Target: the NIF system FeS cluster assembly NifU C-terminal domain-containing protein from the Parcubacteria group.

Target sequence: MDVEKEIEQVLVSVRPMLALHRGGVDFVSYDAETKTANLRLTGTCQGCPLADLTLKEGIQDILRQKVAAVERVEAVS

Starting antibody Fv, numbered sequentially along its heavy (H:) and light (L:) chains: VH: QVQLQESGPGLVKPSQTLSLTCSFSGFSLSTSGVRIGWIRQPSGKGLEWLAHIEWDDDKYYNPSLKSRLTISKDTSKNQVSLKITSVTAADTAVYFCARIELFGFKLSSWGQGTLVTVSS VL: DIQMTQSTSSLSASVGDRVTITCRASQSVGNNVNWYQQKPGKAVKLLIYWYFVIQSGVPSRFSGSGSGTDYTLTISSLQQEDFATYFCQQGNPSTSTFGQGTKLEIK

Co-folded model of the target and the binder:
């Protein structure tokens, strides 16, 4: 299974929880050189520094444990 | 660092109103996504969720207790308060406040708790 | 509302044992289950969130697993400092609920 499909499967699993907080997440890109998943936070999560950091860290922890090719997550605008 | 501390009356008589204050440091309640909640634990018993308040002033209450609970915040003082009206012996418990993270509704930092005894 | 049930209220084990504590939800909770450790006189400590993610600073002997309605906390090699009560929690923001707790006693 390619890395982007694996990342999207993880995002699908967390979207219901984000929606309860009126938030969301979109997959933007994967950078194989840095092993970075670039994501966009939406809704209540968008543009809030603490919310961005908390969600990025939580999603990063999940991805690092579920998707071997991912080592970090970055929130992009 | 993130710290929370509960304060309360220690002893309250039946039928009175119990007032609790959570004072915290290391973060601001005005920051989008920040939440503070109240949990209680009667002696030798489990944890019971009471209420939480969000940065945008949305409030959520335990349905079985909702008619007796009021949660509020004072963002300038970094404080969140809980009032419980018409207390009985069943309200005797240790009361905790905790910071609730946006991800997973996890209670990442808890206060040490404050004992409230309801006795005549 | 969603009830979280820890069917074992007390469990005794020896240092070095593998210990499993279970938690059952009355309906599917979408993997949004967290685990906490409570010791007398101490602040409650978050151990596991999102059913399997180990919180920063928590020893790697703690792990979580589960799906649907059934979730477990495992201590792979029990240490003396692991004497505590353990609670599961489902993380629905409007109606979050805890299990009744499982007290782990060290022989």
């Amino acid at each position: 299974m390619d890395v982007e499909k694996e990342i999207e499967q993880v995002l699908v699993s967390v979207r219901p929880m984000l929606a309860l907080h009126r938030g969301g997440v979109d997959f933007v890109s994967y950078d194989a050189e840095t092993k970075t998943a670039n994501l966009r936070l939406t809704g209540t999560c968008q543009g809030c520094p603490l919310a961005d950091l908390t969600l990025k860290e939580g999603i990063q922890d999940i991805l690092r444990q579920k998707v071997a090719a991912v080592e970090r997550v970055e929130a992009v605008s | 660092q993130v710290q929370l501390q509960e304060s309360g009356p220690g002893l309250v008589k039946p039928s009175q109103t119990l007032s609790l204050t959570c004072s915290f440091s290391g973060f601001s309640l005005s920051t989008s996504g920040v939440r503070i909640g109240w949990i209680r634990q009667p002696s030798g018993k489990g944890l019971e969720w009471l209420a939480h308040i969000e940065w945008d002033d949305d409030k959520y209450y335990n349905p079985s207790l909702k008619s007796r609970l009021t949660i509020s915040k004072d963002t300038s003082k970094n404080q969140v308060s809980l009032k419980i009206t018409s207390v009985t012996a069943a309200d005797t418990a240790v009361y905790f406040c905790a910071r609730i993270e946006l991800f997973g509704f996890k209670l990442s930092s808890w206060g040490q708790g404050t004992l409230v005894t309801v006795s005549s | 509302d969603i009830q979280m049930t820890q069917s074992t209220s007390s469990l005794s084990a020896s240092v070095g044992d593998r210990v499993t504590i279970t938690c059952r939800a009355s309906q599917s909770v979408g993997n949004n289950v967290n685990w906490y450790q409570q010791k007398p006189g101490k602040a409650v400590k978050l151990l596991i969130y999102w059913y399997f993610v180990i919180q920063s600073g928590v020893p790697s002997r703690f792990s979580g697993s589960g799906s649907g309605t059934d979730y477990t906390l495992t201590i792979s090699s029990l240490q003396q400092e692991d004497f505590a009560t353990y609670f599961c929690q489902q993380g629905n923001p409007s109606t979050s609920t805890f299990g009744q707790g499982t007290k782990l006693e060290i022989k």

Nothing here is measured in a laboratory: every structure and every effect is a computed prediction.

## Trial 1: H:F103W

H:Phe103, in CDR-H3, packs against the target's helical residues Met17, Leu55, Gly58 and Ile62. What happens when it becomes tryptophan?

Prediction: The substitution is expected to hurt, and the starting design remains the incumbent, the best so far. No reliable pose emerges, so the new contacts are unknown. The double ring may be too large for this site.

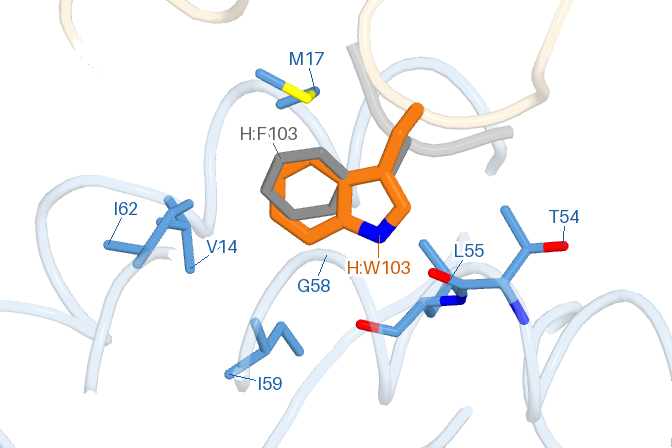
H:F103W, with the old side chain in gray, the new one in orange, and target residues including Met17, Leu55, Gly58 and Ile62 in blue. The close-ups each come from a single predicted structure, whose polar contacts are dashed; the text follows the consensus of the predictions, so the two can differ.

## Trial 2: H:F105D

H:Phe105, also in CDR-H3, has no consistent contact with the target. What does aspartate do here?

Prediction: Predicted affinity increases, and this variant becomes the incumbent. H:Asp105 forms a hydrogen bond to target His21. A carboxylate is a natural partner for the NH of a histidine ring, so the gain probably comes from an interaction that the phenylalanine side chain cannot offer.

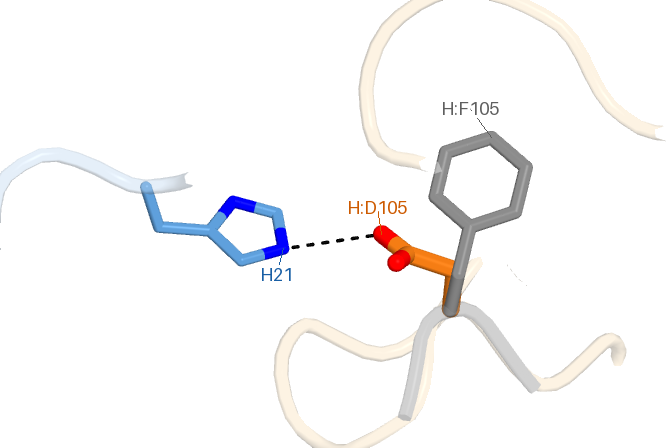
H:F105D beside target His21.

## Trial 3: H:F103N

How does the design fare when asparagine replaces the H:Phe103 ring that lies against target Met17, Leu55, Gly58 and Ile62?

Prediction: The predicted effect is strongly negative, and the incumbent stays. The binder cannot be placed with confidence. A short, polar amide is presumably a poor match for this nonpolar patch.

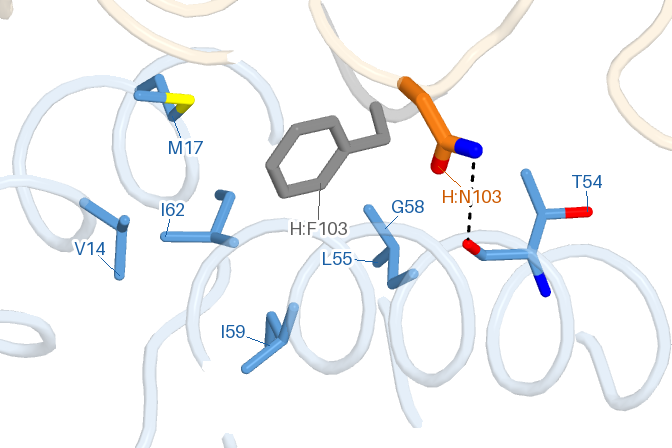
H:F103N with target Met17, Leu55, Gly58 and Ile62.

## Trial 4: H:S32W

H:Ser32, in CDR-H1, rests against target Cys48. What follows from putting tryptophan there?

Prediction: Predicted affinity decreases, so the substitution is dropped. H:Trp32 reaches target Thr44 and Leu50 as well as Cys48, but H:Leu102 loses touch with target Ala51. The bulky ring may gain its contacts at the expense of how CDR-H3 sits.

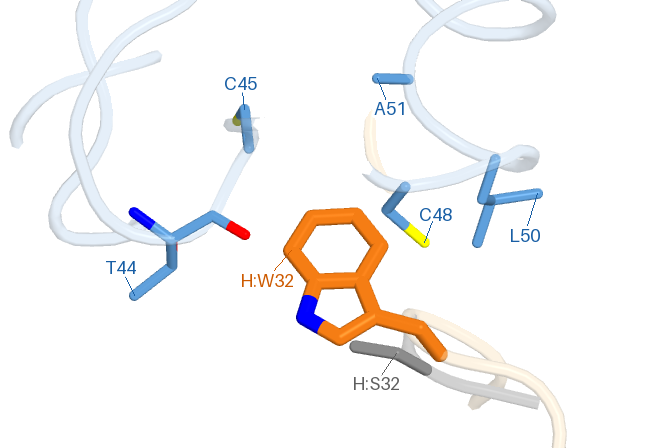
H:S32W near target Thr44, Cys48, Leu50 and Ala51.

## Trial 5: H:I36V and H:L102P

H:Ile36, in CDR-H1, makes no steady target contact. H:Leu102, in CDR-H3, touches target His21 and Ala51, and its backbone hydrogen-bonds to that histidine. What if they become valine and proline, respectively?

Prediction: The pair is expected to hurt, and neither is kept. H:Val36 makes no steady contact either. H:Pro102 retains the backbone hydrogen bond but gives up the packing. That loss is a plausible cause, though this trial alone cannot separate the two substitutions.

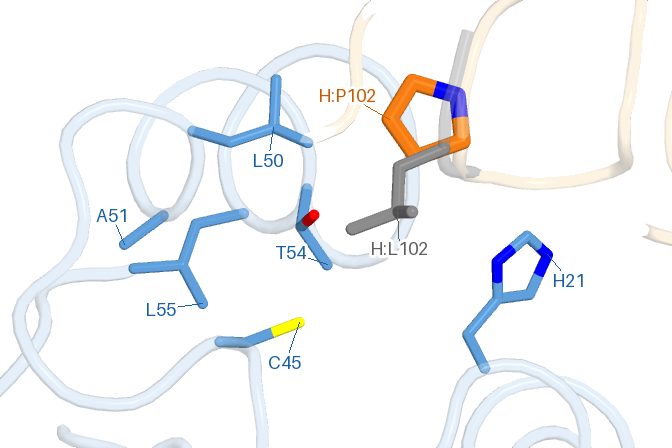
H:L102P with target His21, Ala51 and Leu55.

## Trial 6: H:F103T

What is the effect of threonine in place of H:Phe103, which spans target Met17, Leu55, Gly58 and Ile62?

Prediction: The predicted effect is negative, leaving the incumbent in place. H:Thr103 touches only target Gly58, and L:Phe52 loses a contact with target Gln65. Threonine appears too short to cover the hydrophobic surface that the ring reaches.

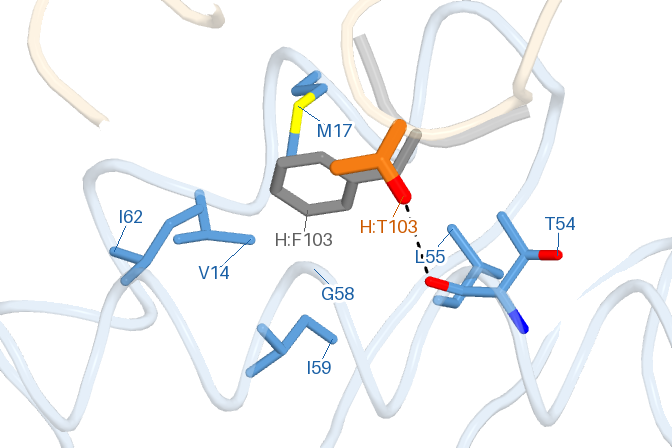
H:F103T alongside target Met17, Leu55, Gly58 and Ile62.

## Trial 7: H:L102V and L:I54L

H:Leu102 lies against target His21 and Ala51, with a backbone hydrogen bond to the former, while L:Ile54 in CDR-L2 has no regular target partner. What happens with valine at H:102 and leucine at L:54?

Prediction: Together they are expected to help, and both enter the incumbent. H:Val102 keeps the old contacts and adds target Leu55, while L:Leu54 grazes target Gln65. Target Thr54 also gains a hydrogen bond with H:Glu101 and packing from H:Phe103. The shorter valine may let CDR-H3 settle closer, but neither substitution can be credited alone.

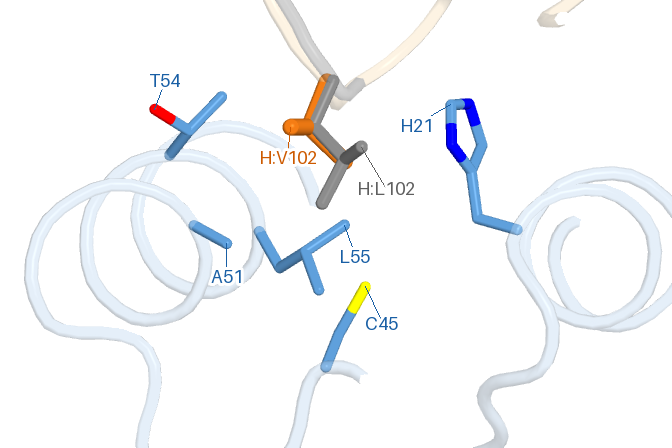
H:L102V among target His21, Ala51, Thr54 and Leu55.

## Trial 8: L:W50L

L:Trp50, in CDR-L2, covers target Val14, Met17 and Ile62. How does leucine compare?

Prediction: The predicted effect is positive, and the substitution is carried forward. L:Leu50 itself touches only target Met17, but its neighbors do more. L:Asn31 hydrogen-bonds to the backbone of target Ser13, L:Asn32 meets target Met17, and L:Tyr49 meets target Ile62. Meanwhile, H:Thr31 and H:Val34 leave target Leu50, and H:Ser32 leaves target Cys48. Removing the large ring may allow the light chain to fit more closely against the target's helices.

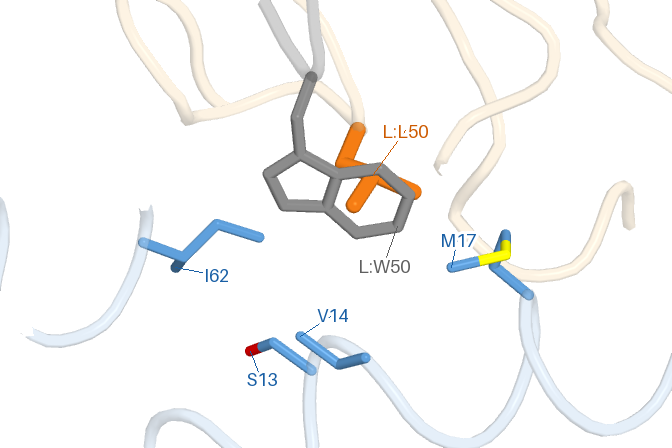
L:W50L with target Ser13, Val14, Met17 and Ile62.

## Trial 9: H:S32I

H:Ser32 now sits against target Pro49. What does isoleucine do in its place?

Prediction: Predicted affinity is about the same, and the incumbent keeps serine. H:Ile32 touches target Pro49 and Leu50, H:Trp55 also reaches that leucine, and H:Phe103 trades target Leu55 for Thr54. A hydrogen bond forms between the backbones of L:Gly30 and target Met17. However, H:Val102 stops packing against target His21, and L:Asn31 loses its bond to target Ser13. The gains and losses seem to cancel.

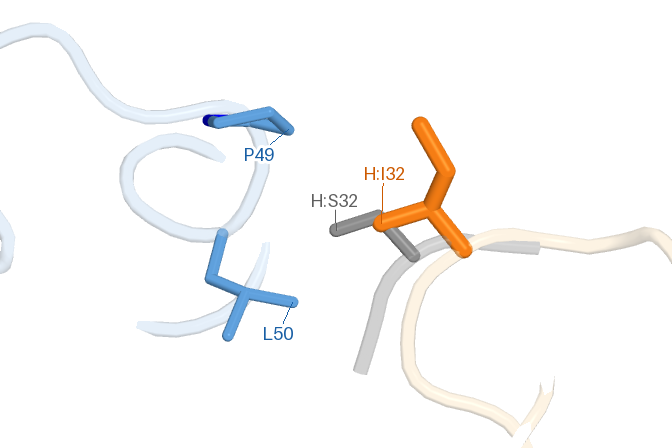
H:S32I beside target Pro49 and Leu50.

## Trial 10: H:D105Y

H:Asp105 hydrogen-bonds to target His21. What happens when tyrosine takes its place?

Prediction: Predicted affinity decreases sharply, so aspartate stays. H:Tyr105 finds no lasting target contact, and H:Val102 loses its packing against target His21, although L:Gly30 gains a backbone hydrogen bond with target Met17. With both phenylalanine and tyrosine faring worse than aspartate, this position seems to call for a compact, charged hydrogen-bond acceptor.

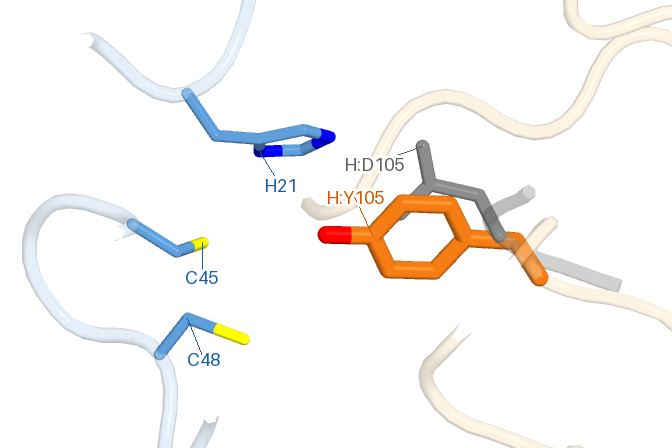
H:D105Y with target His21, Cys45 and Cys48.

## Trial 11: H:F103N

In the current incumbent, H:Phe103 contacts target Ile59 as well as Met17, Leu55, Gly58 and Ile62. How does asparagine fare in this setting?

Prediction: It is again expected to hurt badly and is discarded. The binder adopts a different pose, in which H:Asn103 lies against target Val12 and Arg15, hydrogen-bonding to the valine's backbone and to the arginine. These polar contacts apparently do not make up for losing the ring from the hydrophobic patch.

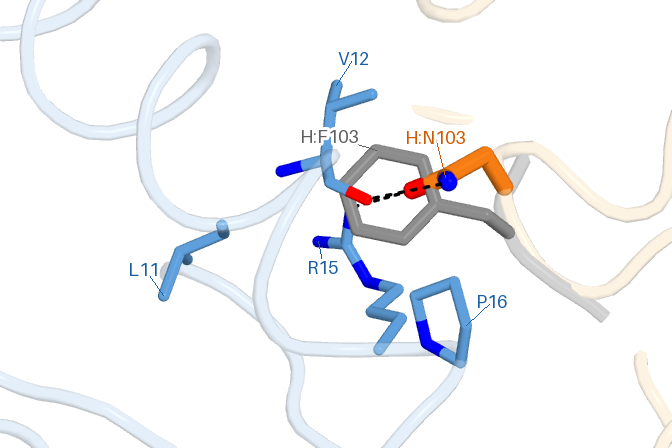
H:F103N near target Val12 and Arg15, with the old binder overlaid on the new pose.

## Trial 12: L:P93S

L:Pro93, in CDR-L3, leans on target Leu20 and His21. What comes of changing it to serine?

Prediction: The predicted effect is negative, and proline is retained. L:Ser93 only brushes target His21 and no longer reaches Leu20. Proline's ring probably supplies nonpolar surface that serine lacks, and it may also hold the loop in shape.

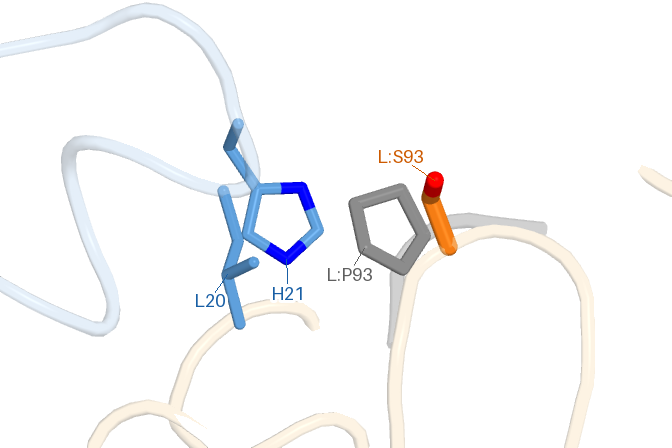
L:P93S next to target Leu20 and His21.

## Trial 13: L:F52D

L:Phe52, in CDR-L2, packs against target Ser13 and Lys66, and its backbone hydrogen-bonds to that lysine. What if it becomes aspartate?

Prediction: Predicted affinity decreases, and the incumbent stands. L:Asp52 forms a salt bridge with target Lys66 in place of the old contacts. Target Ser13 also loses its hydrogen bonds with L:Asn31 and L:Tyr51, along with the tyrosine's packing. A charge pair, which must compete with water, probably cannot repay the loss of this network.

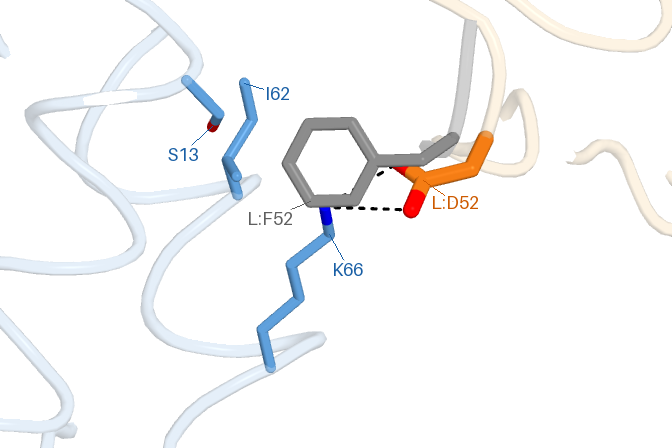
L:F52D with target Ser13, Ile62 and Lys66.

## Trial 14: H:F103D and L:P93T

H:Phe103 contacts target Met17, Leu55, Gly58, Ile59 and Ile62, while L:Pro93 contacts target Leu20 and His21. What happens when they become aspartate and threonine, respectively?

Prediction: The pair has a large negative predicted effect, and neither is adopted. There is no dependable pose from which to read contacts. Placing a charge against the hydrophobic patch is probably costly, in keeping with the other results at H:103, but losing the proline may contribute too.

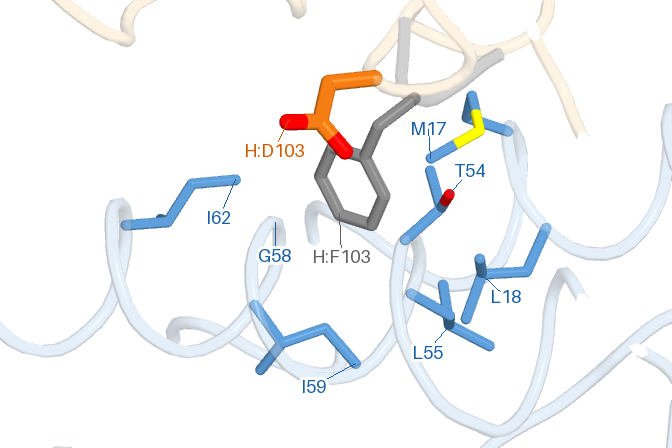
H:F103D with target Met17, Leu55, Gly58, Ile59 and Ile62, the variant overlaid on the earlier design's pose.

## Trial 15: L:V53N

L:Val53, in CDR-L2, touches target Ile62. How does the design respond to asparagine here?

Prediction: The substitution is expected to hurt greatly, so valine remains. L:Asn53 still touches target Ile62, while L:Asn31 and L:Tyr51 lose their hydrogen bonds to target Ser13. The contacts only partly explain so large a drop. Pressing an amide against isoleucine may also strip it of water without providing a polar partner.

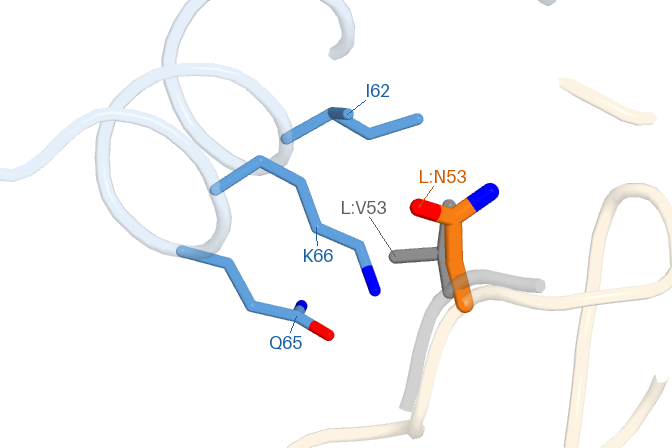
L:V53N near target Ile62, Gln65 and Lys66.

## Trial 16: H:I36V

H:Ile36 has no stable contact with the target. What does valine do here on its own?

Prediction: The predicted effect is roughly neutral, and the incumbent keeps isoleucine. H:Val36 likewise makes no steady contact. This suggests that H:L102P accounts for the decrease in trial 5, although the incumbent has changed since then.

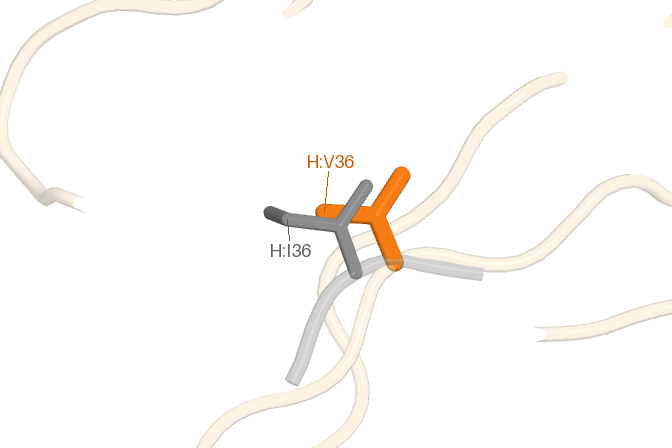
H:I36V, with no target residue near enough to be drawn.

## Trial 17: L:F52Y

L:Phe52 rests against target Ser13 and Lys66, with a backbone hydrogen bond to the latter. What happens when it becomes tyrosine?

Prediction: Predicted affinity is essentially unchanged, so phenylalanine stays. L:Tyr52 preserves those contacts and adds a hydrogen bond to target Ser13, but L:Tyr51 loses both its bond and its packing there. The serine appears simply to exchange one tyrosine partner for another.

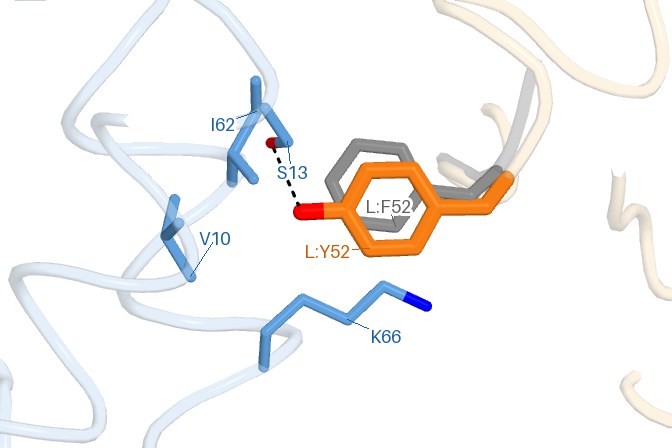
L:F52Y with target Val10, Ser13, Ile62 and Lys66.

## Which design comes out on top?

The best design is the incumbent from trial 8, carrying H:L102V, H:F105D, L:W50L and L:I54L. Its predicted affinity is far higher than that of the starting design, and its interface is modelled with confidence.

Final sequence: VH: QVQLQESGPGLVKPSQTLSLTCSFSGFSLSTSGVRIGWIRQPSGKGLEWLAHIEWDDDKYYNPSLKSRLTISKDTSKNQVSLKITSVTAADTAVYFCARIEVFGDKLSSWGQGTLVTVSS VL: DIQMTQSTSSLSASVGDRVTITCRASQSVGNNVNWYQQKPGKAVKLLIYLYFVLQSGVPSRFSGSGSGTDYTLTISSLQQEDFATYFCQQGNPSTSTFGQGTKLEIK

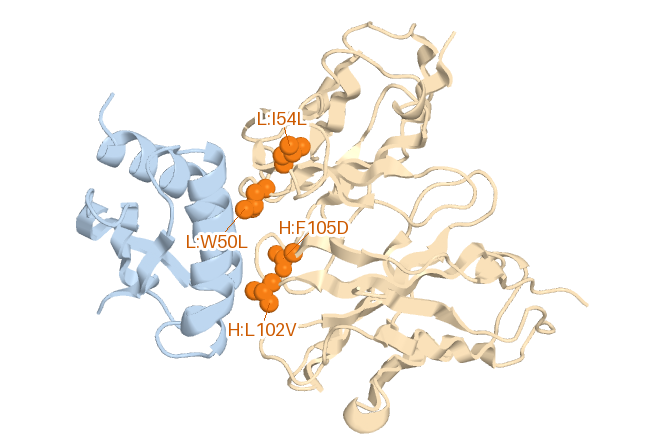
The whole final complex, with the target in pale blue, the binder in pale orange, and side chains that differ from the start as orange spheres.

## What does this target want from a binder?

The predictions favor phenylalanine at H:103, covering the helical patch of target Met17, Leu55, Gly58, Ile59 and Ile62. They also favor surrounding target His21 with aspartate at H:105, proline at L:93, and a nonpolar residue at H:102 that both packs and offers a backbone hydrogen bond. Valine serves there, although its benefit is seen only together with L:Leu54, whose backbone bonds to target Gln65 in the final model.

In CDR-L2, the predictions prefer leucine to tryptophan at L:50, an aromatic ring at L:52 against target Ser13 and Lys66, and nonpolar valine at L:53 against target Ile62. This arrangement appears to support the hydrogen bonds from L:Asn31 and L:Tyr51 to target Ser13.

The predictions argue against polar or oversized side chains at H:103, aromatic rings at H:105, tryptophan at H:32, and small polar replacements at L:52, L:53 and L:93. Isoleucine at H:32 and valine at H:36 are tolerated without gain. Extra packing or a new salt bridge is not enough to raise predicted affinity when it displaces more useful contacts nearby.